The target is the bacterial ribosomal silencing factor RsfS, a protein that binds the large ribosomal subunit and keeps the two subunits from joining. The binder is a nanobody, a single antibody domain that grips mainly through three loops, CDR1, CDR2 and CDR3. Both the structures and the verdicts on binding below came from computation; nothing was measured. Residues are numbered sequentially along each chain shown.

Target sequence: MNIDKLAQAIEVLTDMKARDGKIIEVGPYCSYADYFVVVSATSTVHAQAMSSALRSLANGSANPEGYNTGQWILNDLGDIVVHIFLQETRSYYQFDKLWSHAPTVAIDFTPGQHQDIHKQVLSM
Starting design: QVQLQESGGGLVQAGGSLRVSCAASGRTSSIMAMAWFRQAPGKEREFLAAMIGRRIAVYGDSVRGRFTISRDYAKNSVDLQLDGLRPEDTAVYYCAAYAVEDDDDGTELIEYWGQGTQVTVSS

Computed backbone of the complex, before any changes:
């Protein structure tokens, strides 16, 4: 289980002021990863900054797909893929609907709030 | 400006297999994901599988273990291998592409659909 890397990624995204975050257990539905983390950005520059902040956790050295547009950036952390969407893109594709029957946990990005990711993921 | 062309549908006996293919053309570098859906008469369109980016395959719950999505990145196409087909898999199979394109007013979010290919599974 890669919960420590998941918690590290969420801490980075919290520090970078990500919005509308969810952790989705995709293992039964995805051959590549166990978890998606899905967040929204307020601008393309904000999305790119969040992606850059995740680079130390990245699996491999390849540039993240979608980085140049900042609309939908795929950040491959190994067993975890962080989807950074510009808010408009996320709403348009209704990405959240695809996972309506997968276990999900909302991420509390409130500054100064401690969220126990380990406990929440175990309760999924 | 992306065009999608499905192929590979047809009639097959129960227990059989088919491969449906979706070729993308035009401004394909803007595509972030390609997906397969199906729609049987009188039913809502159902998500089957998606290829997100180069290699992230995801599947709908109803088709796990029977259908396999693959991407030929050089051809900008995705295929869906349909194994263990049953009469209830009879439907029109649709390809979709999800693209992010720039224009004068900013970045556009475009959903493209093919015309569909009929898969019919006889008992």
């Amino acid at each position: 289980m890669n919960i420590d890397k998941l918690a590290q990624a969420i801490e980075v995204l919290t520090d970078m002021k990500a919005r509308d975050g969810k952790i989705i257990e995709v293992g039964p539905y995805c051959s590549y990863a166990d978890y998606f983390v899905v967040v929204s950005a307020t601008s393309t520059v904000h999305a790119q900054a969040m992606s850059s902040a995740l680079r130390s956790l990245a699996n491999g050295s390849a540039n993240p797909e979608g980085y140049n547009t900042g609309q939908w950036i795929l950040n491959d952390l190994g067993d975890i893929v962080v989807h950074i969407f510009l808010q408009e893109t996320r709403s348009y594709y209704q990405f959240d609907k695809l996972w309506s029957h997968a276990p999900t946990v909302a991420i509390d990005f409130t500054p100064g709030q401690h969220q126990d990711i380990h406990k929440q993921v175990l309760s999924m | 400006q992306v065009q999608l062309q499905e192929s590979g549908g047809g009639l097959v006996q129960a227990g059989g297999s088919l491969r449906v293919s979706c070729a993308a053309s035009g401004r394909t570098s803007s595509i972030m994901a390609m997906a397969w859906f199906r729609q049987a008469p009188g039913k809502e369109r159902e998500f089957l599988a998606a290829m997100i980016g180069r290699r992230i395959a995801v599947y709908g719950d109803s088709v796990r273990g029977r259908f396999t999505i693959s991407r030929d990145y050089a051809k900008n196409s995705v295929d869906l291998q349909l194994d263990g087909l049953r009469p209830e898999d009879t439907a029109v199979y649709y390809c979709a592409a999800y693209a992010v394109e720039d224009d004068d007013d900013g970045t556009e979010l475009i959903e493209y659909w093919g015309q569909g290919t009929q898969v019919t599974v006889s008992s």

In the modelled complex, the starting design laid all three loops on the target. From CDR1, M32 and A33 rested on the target's W72, with M32 also reaching G66 and L74. CDR2 supplied a greasy row: I52 against W72, L74 and H83; I56 against Y32, F36 and V81; and V58 against C30, F36 and W99. Beside them, R55 formed a salt bridge with the target's D76 and a hydrogen bond to Y32, while the backbones of A57 and Y59 bonded to those of S31 and Y29. In CDR3, Y98 and A99 met Y93, V100 and T107 met Q71, and L109 lay on T89 and Y92.

The first trial tested Y98H in CDR3. It was predicted to weaken binding greatly, and the best design so far stayed as it was. Y98 had packed against the target's Y93; with histidine, the model no longer placed the binder reliably, so no new contact can be described. Histidine is smaller but still aromatic, and the contacts alone do not explain so large a loss.

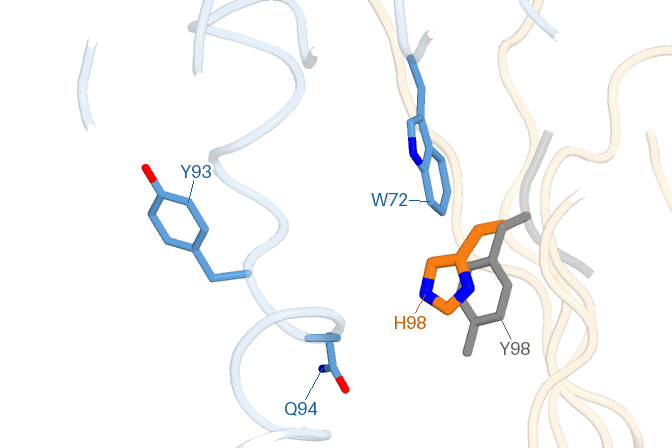
Y98H, with the old side chain in gray, the new one in orange and the target's W72, Y93 and Q94 in blue. The close-ups each come from a single predicted structure, whose polar contacts are dashed; some don't hold up in repeat predictions, and the text doesn't count them.

The second trial combined three CDR2 replacements, R55L/I56R/Y59D. The predicted effect was strongly negative, and none was kept. R55 had held D76 and Y32, I56 had sat among Y32, F36 and V81, and Y59 had bonded through its backbone to Y29. The variant's pose was too uncertain to read. Losing a positive charge near D76 while placing one in a greasy pocket probably hurt, though the trial cannot divide the blame.

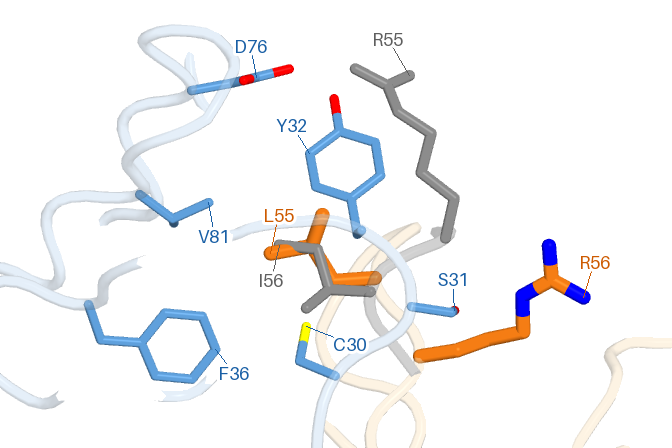
R55L and I56R laid onto the earlier design's pose, near the target's C30, S31, Y32, F36, D76 and V81.

Next came V58D in CDR2 with Y98T in CDR3. Together they were predicted to diminish binding by a wide margin, so the best design so far was unchanged. V58 had nestled against the target's C30, F36 and W99, and Y98 against Y93; neither contact could be traced in the variant. A likely contributor is aspartate's negative charge in a largely hydrophobic pocket, but the two replacements were not separated.

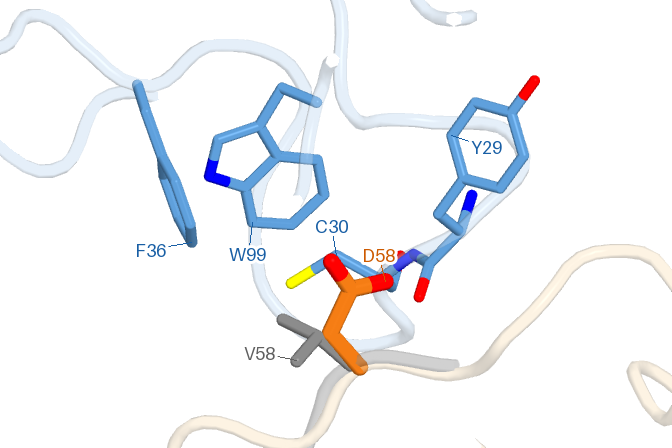
V58D laid onto the earlier design's pose, facing the target's Y29, C30, F36 and W99.

The fourth trial made Y98L/L109V, both in CDR3. Binding was predicted to be far weaker, and the pair was dropped. Y98 had touched the target's Y93, while L109 had packed on T89 and Y92 and made a backbone hydrogen bond to Y92. No dependable pose emerged. Valine is shorter than leucine and may have filled the space at 109 less well, but the share of each replacement is unknown.

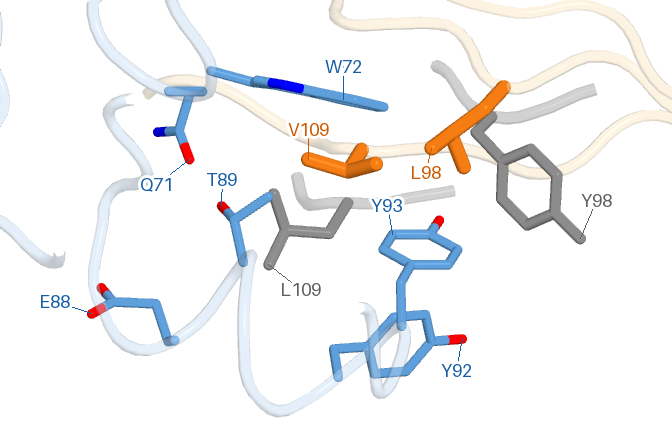
Y98L and L109V beside the target's Q71, W72, E88, T89, Y92 and Y93.

I52L in CDR2 was then joined by V100R and L109N in CDR3. This trio, too, had a strongly negative predicted effect and was not carried forward. The starting side chains had covered W72, L74 and H83 from position 52, T69 and Q71 from 100, and T89 and Y92 from 109. The model lost confidence in the whole arrangement. Swapping a greasy leucine for polar asparagine at 109 may have contributed, as may the bulky charge at 100.

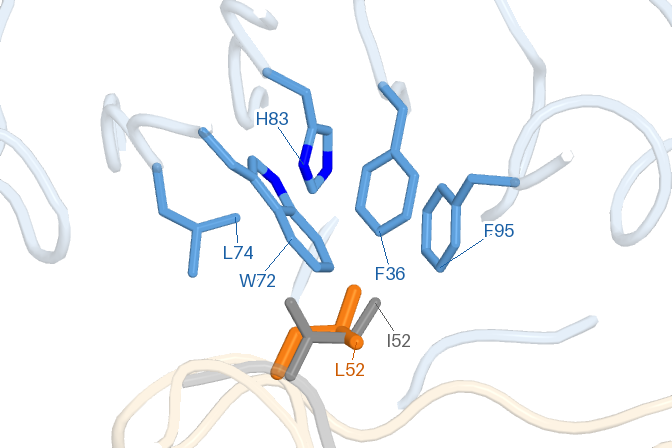
I52L among the target's F36, W72, L74, H83 and F95.

The sixth trial combined R55K in CDR2 with T107P/E111I in CDR3. It was predicted to strengthen binding, and all three became part of the best design so far. K55 preserved the hydrogen bond to Y32 and the salt bridge with D76. P107 gave up T107's hydrogen bond to Q71 but packed on Q71, L86 and E88. At 111, glutamate had only grazed Y92, whereas isoleucine packed on Q94. Elsewhere, V100 gained W72, while I52 lost W72 and R64 lost Y29. The added packing in CDR3 may have helped, but the gain belongs to the group.

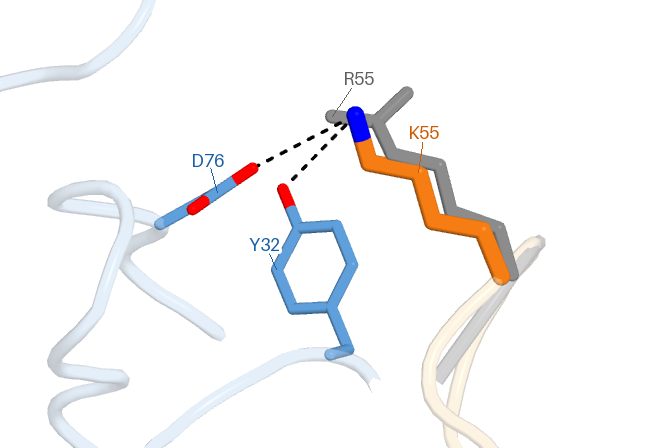
R55K next to the target's Y32 and D76.

Trial seven paired R54K with A57S, both in CDR2. Predicted binding was about the same, and neither was adopted. K54 kept its predecessor's packing on E65 and the backbone hydrogen bond to it. S57 bonded to S31 through both backbone and side chain, where alanine had made only light contact. R64 also regained Y29 and L109 regained Y92, yet these additions brought no predicted benefit, and the contacts do not show why.

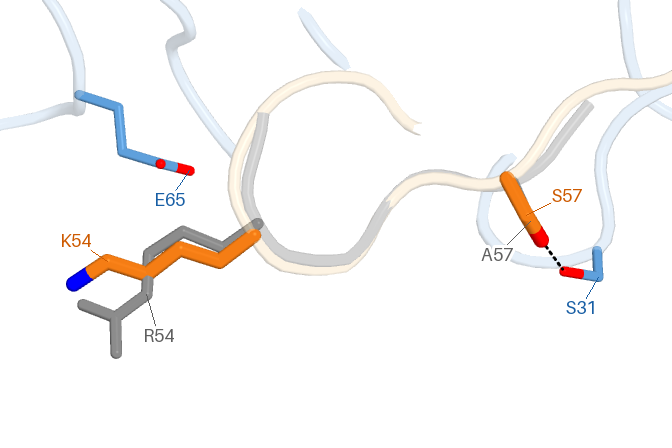
R54K and A57S near the target's E65 and S31.

The eighth trial brought together G53L/I56R in CDR2 and I111V in CDR3. It was predicted to weaken binding severely, leaving the best design so far in place. G53 had lightly met E65 and L74, I56 had filled the space by Y32, F36 and V81, and I111 had leaned on Q94. None of these could be followed in a trustworthy pose. Arginine's charge beside that greasy pocket is again a plausible burden, though not an isolated cause.

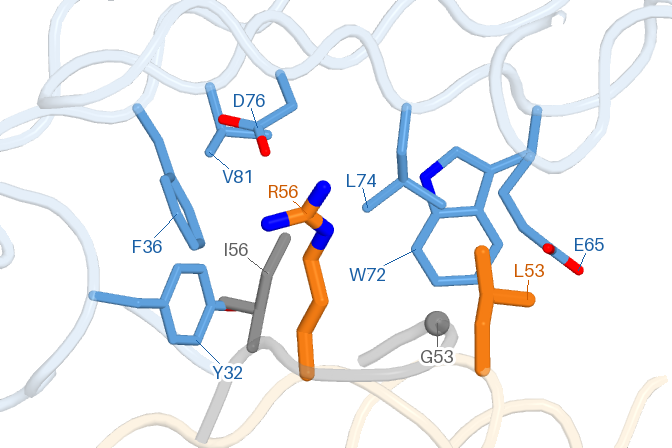
G53L and I56R around the target's Y32, F36, E65, W72, L74, D76 and V81.

I52N was tested alone in CDR2. Its predicted effect was negative, and large; isoleucine stayed. In the best design so far, I52 had packed on F36, L74, H83 and W99. With asparagine, the binding pose became unreliable. The likely reason is polarity: an amide is poorly suited to a mostly hydrophobic patch.

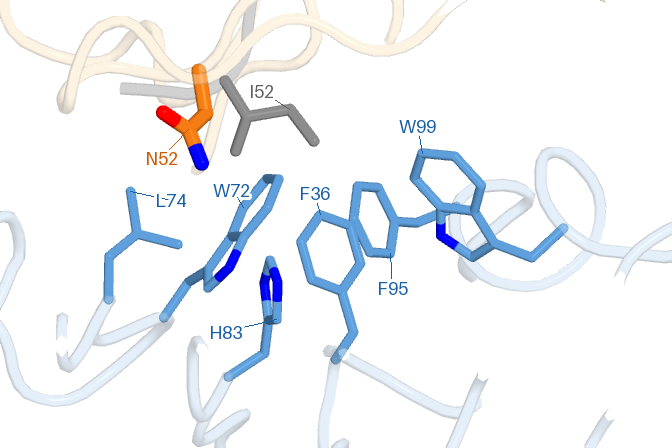
I52N laid onto the earlier design's pose, among the target's F36, W72, L74, H83, F95 and W99.

A57T, another single CDR2 replacement, was predicted to leave binding essentially unchanged and was not carried forward. Like alanine, threonine touched Y29, C30 and S31 only lightly, adding a similar brush with Y32. Farther away, V58 gained Y29, D103 formed a salt bridge with the target's R90, and P107 made a backbone hydrogen bond with R90. Why these extras did not count is unclear from the contacts.

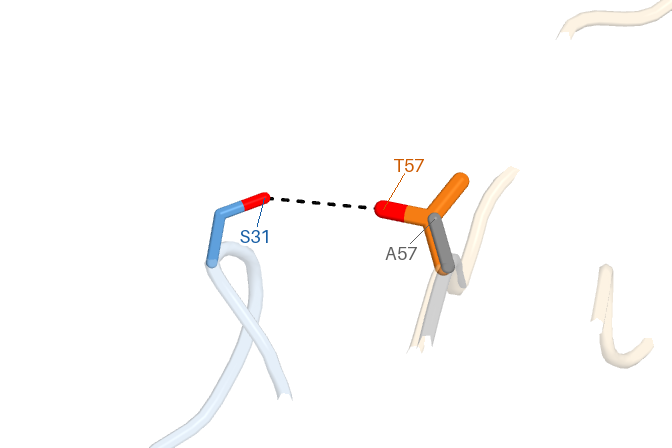
A57T beside the target's S31.

The eleventh trial introduced G53Q in CDR2 and P107G/L109T in CDR3. Predicted binding fell sharply, and all three were set aside. Q53 packed on E65 and L74, and T109 exchanged W72 for Q71, T89 and Y93. G107 kept only a backbone hydrogen bond to Q71, losing proline's packing on Q71, L86 and E88. R54's backbone bond to E65, V100's contact with W72 and I111's with Q94 also disappeared. New contacts at A33, Y98 and A99 did not compensate; lost packing in CDR3 may be part of the reason.

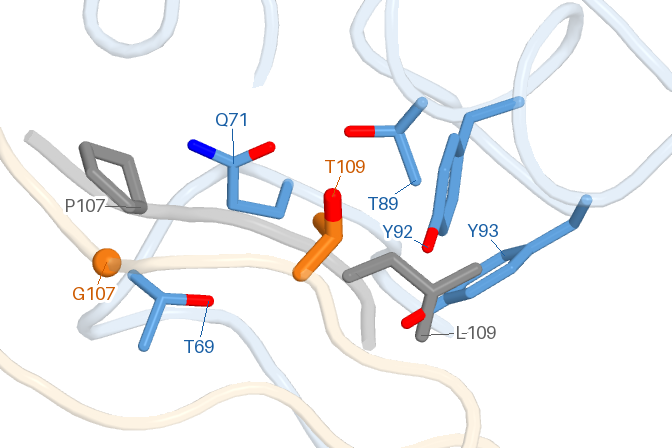
P107G and L109T, with the old binder laid onto the new pose, near the target's T69, Q71, T89, Y92 and Y93.

S30G, in CDR1, was tried alone. It was predicted to boost binding, and glycine joined the best design so far. Neither serine nor glycine held a steady contact with the target, although R64 regained Y29 and L109 regained Y92. Any benefit would therefore have to be indirect, and the contacts do not explain it.

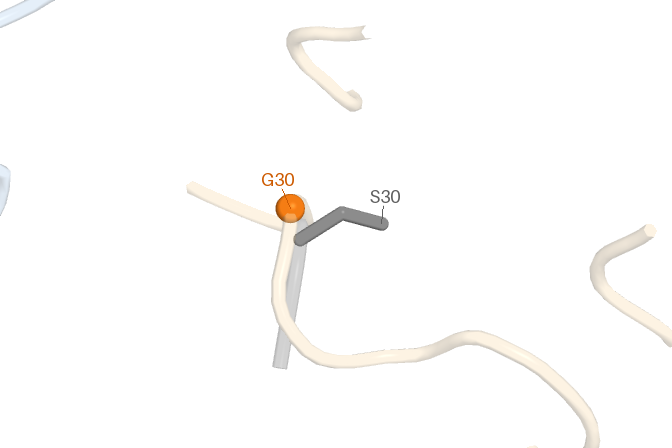
S30G in CDR1, with no target residue close enough to be drawn.

M32I, also in CDR1, was predicted to weaken binding greatly, so methionine remained. M32 had packed on G66, W72 and L74; I32 kept only W72. I52 also lost H83, and L109 lost Y92. Isoleucine's shorter reach is a reasonable explanation for the lost contacts at 32.

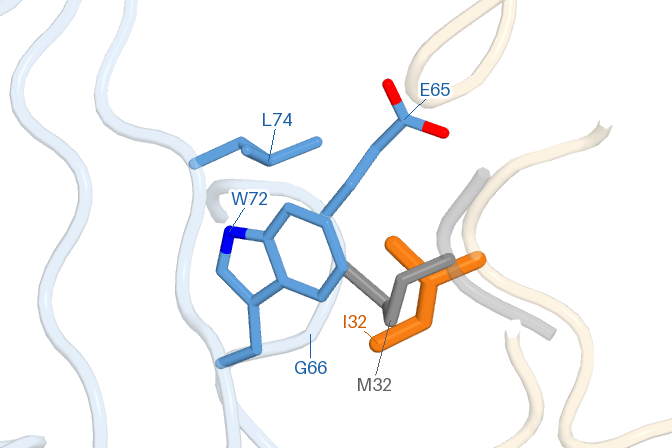
M32I near the target's E65, G66, W72 and L74.

V58T placed threonine in the CDR2 pocket. The predicted effect was negative, though less drastic than in the heaviest losses, and valine was retained. T58 still packed on C30 and F36 and even added W99, while D61 gained the target's H101 and P107 regained Q71. Since threonine is close to valine in size, its polar hydroxyl in a greasy setting is the likelier problem.

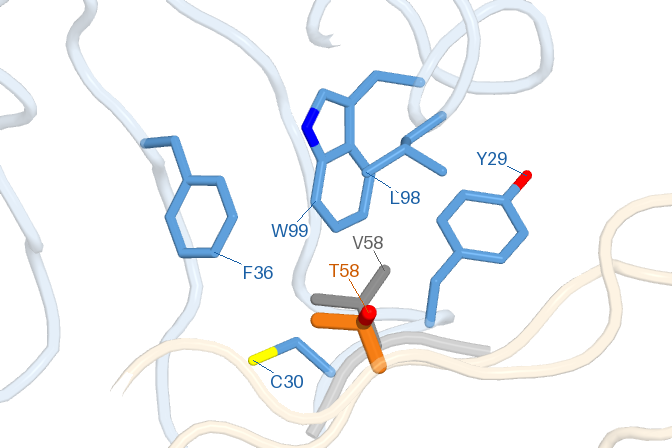
V58T among the target's Y29, C30, F36, L98 and W99.

The fifteenth trial paired Y98N with D102E in CDR3. It was predicted to strengthen binding, and both replacements were carried forward. Y98 had been packing on the target's L98; N98 packed on Y93 instead. E102 merely grazed T69, as D102 had grazed Q71. L109 gained Y93, and I110 gained a backbone hydrogen bond to it. The smaller asparagine may have let the loop settle closer to Y93, but the pair was never separated.

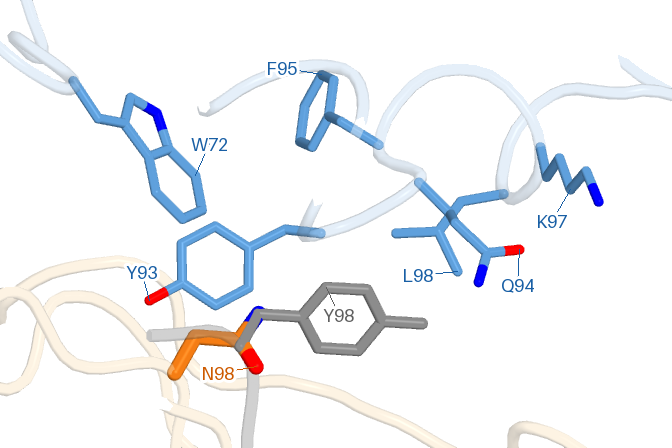
Y98N beside the target's W72, Y93, Q94, F95, K97 and L98.

That last design was the overall best, predicted to bind far more strongly than the start. It carries S30G, R55K, Y98N, D102E, T107P and E111I.

Final design: QVQLQESGGGLVQAGGSLRVSCAASGRTSGIMAMAWFRQAPGKEREFLAAMIGRKIAVYGDSVRGRFTISRDYAKNSVDLQLDGLRPEDTAVYYCAANAVEEDDDGPELIIYWGQGTQVTVSS

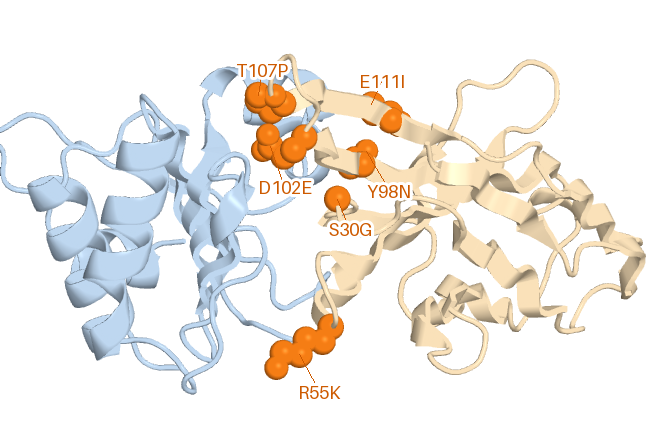
The whole final complex, with the target in pale blue, the binder in pale orange and the side chains changed from the start as orange spheres.

What the predictions favor for this target is a greasy CDR2 core with polar contacts at its edge. Isoleucine at 52 and valine at 58 have the clearest support, because asparagine and threonine, respectively, were each costly alone. Isoleucine at 56 also looks important: arginine appeared there only in failed groups. Methionine at 32 suits the surface around G66, W72 and L74, where isoleucine fell short.

At 55, a positively charged side chain fits beside Y32 and D76. Lysine belonged to a successful group and leucine to a failed one, though the final model retains the Y32 contacts without listing the salt bridge. Position 57 tolerated small polar replacements without predicted gain.

In CDR3, leucine at 109 is the cautious choice, since valine, asparagine and threonine all appeared in losing groups. Proline at 107 and isoleucine at 111 are favored as part of a winning group, not individually proven. Position 98 is sensitive: histidine failed alone, leucine and threonine failed in company, and asparagine succeeded only alongside D102E. Glycine at 30 was favored on its own, for reasons the contacts leave open. Above all, the predictions advise against putting charge or extra polarity into the pockets filled by 52, 56 and 58, and against judging a replacement by its number of new contacts alone.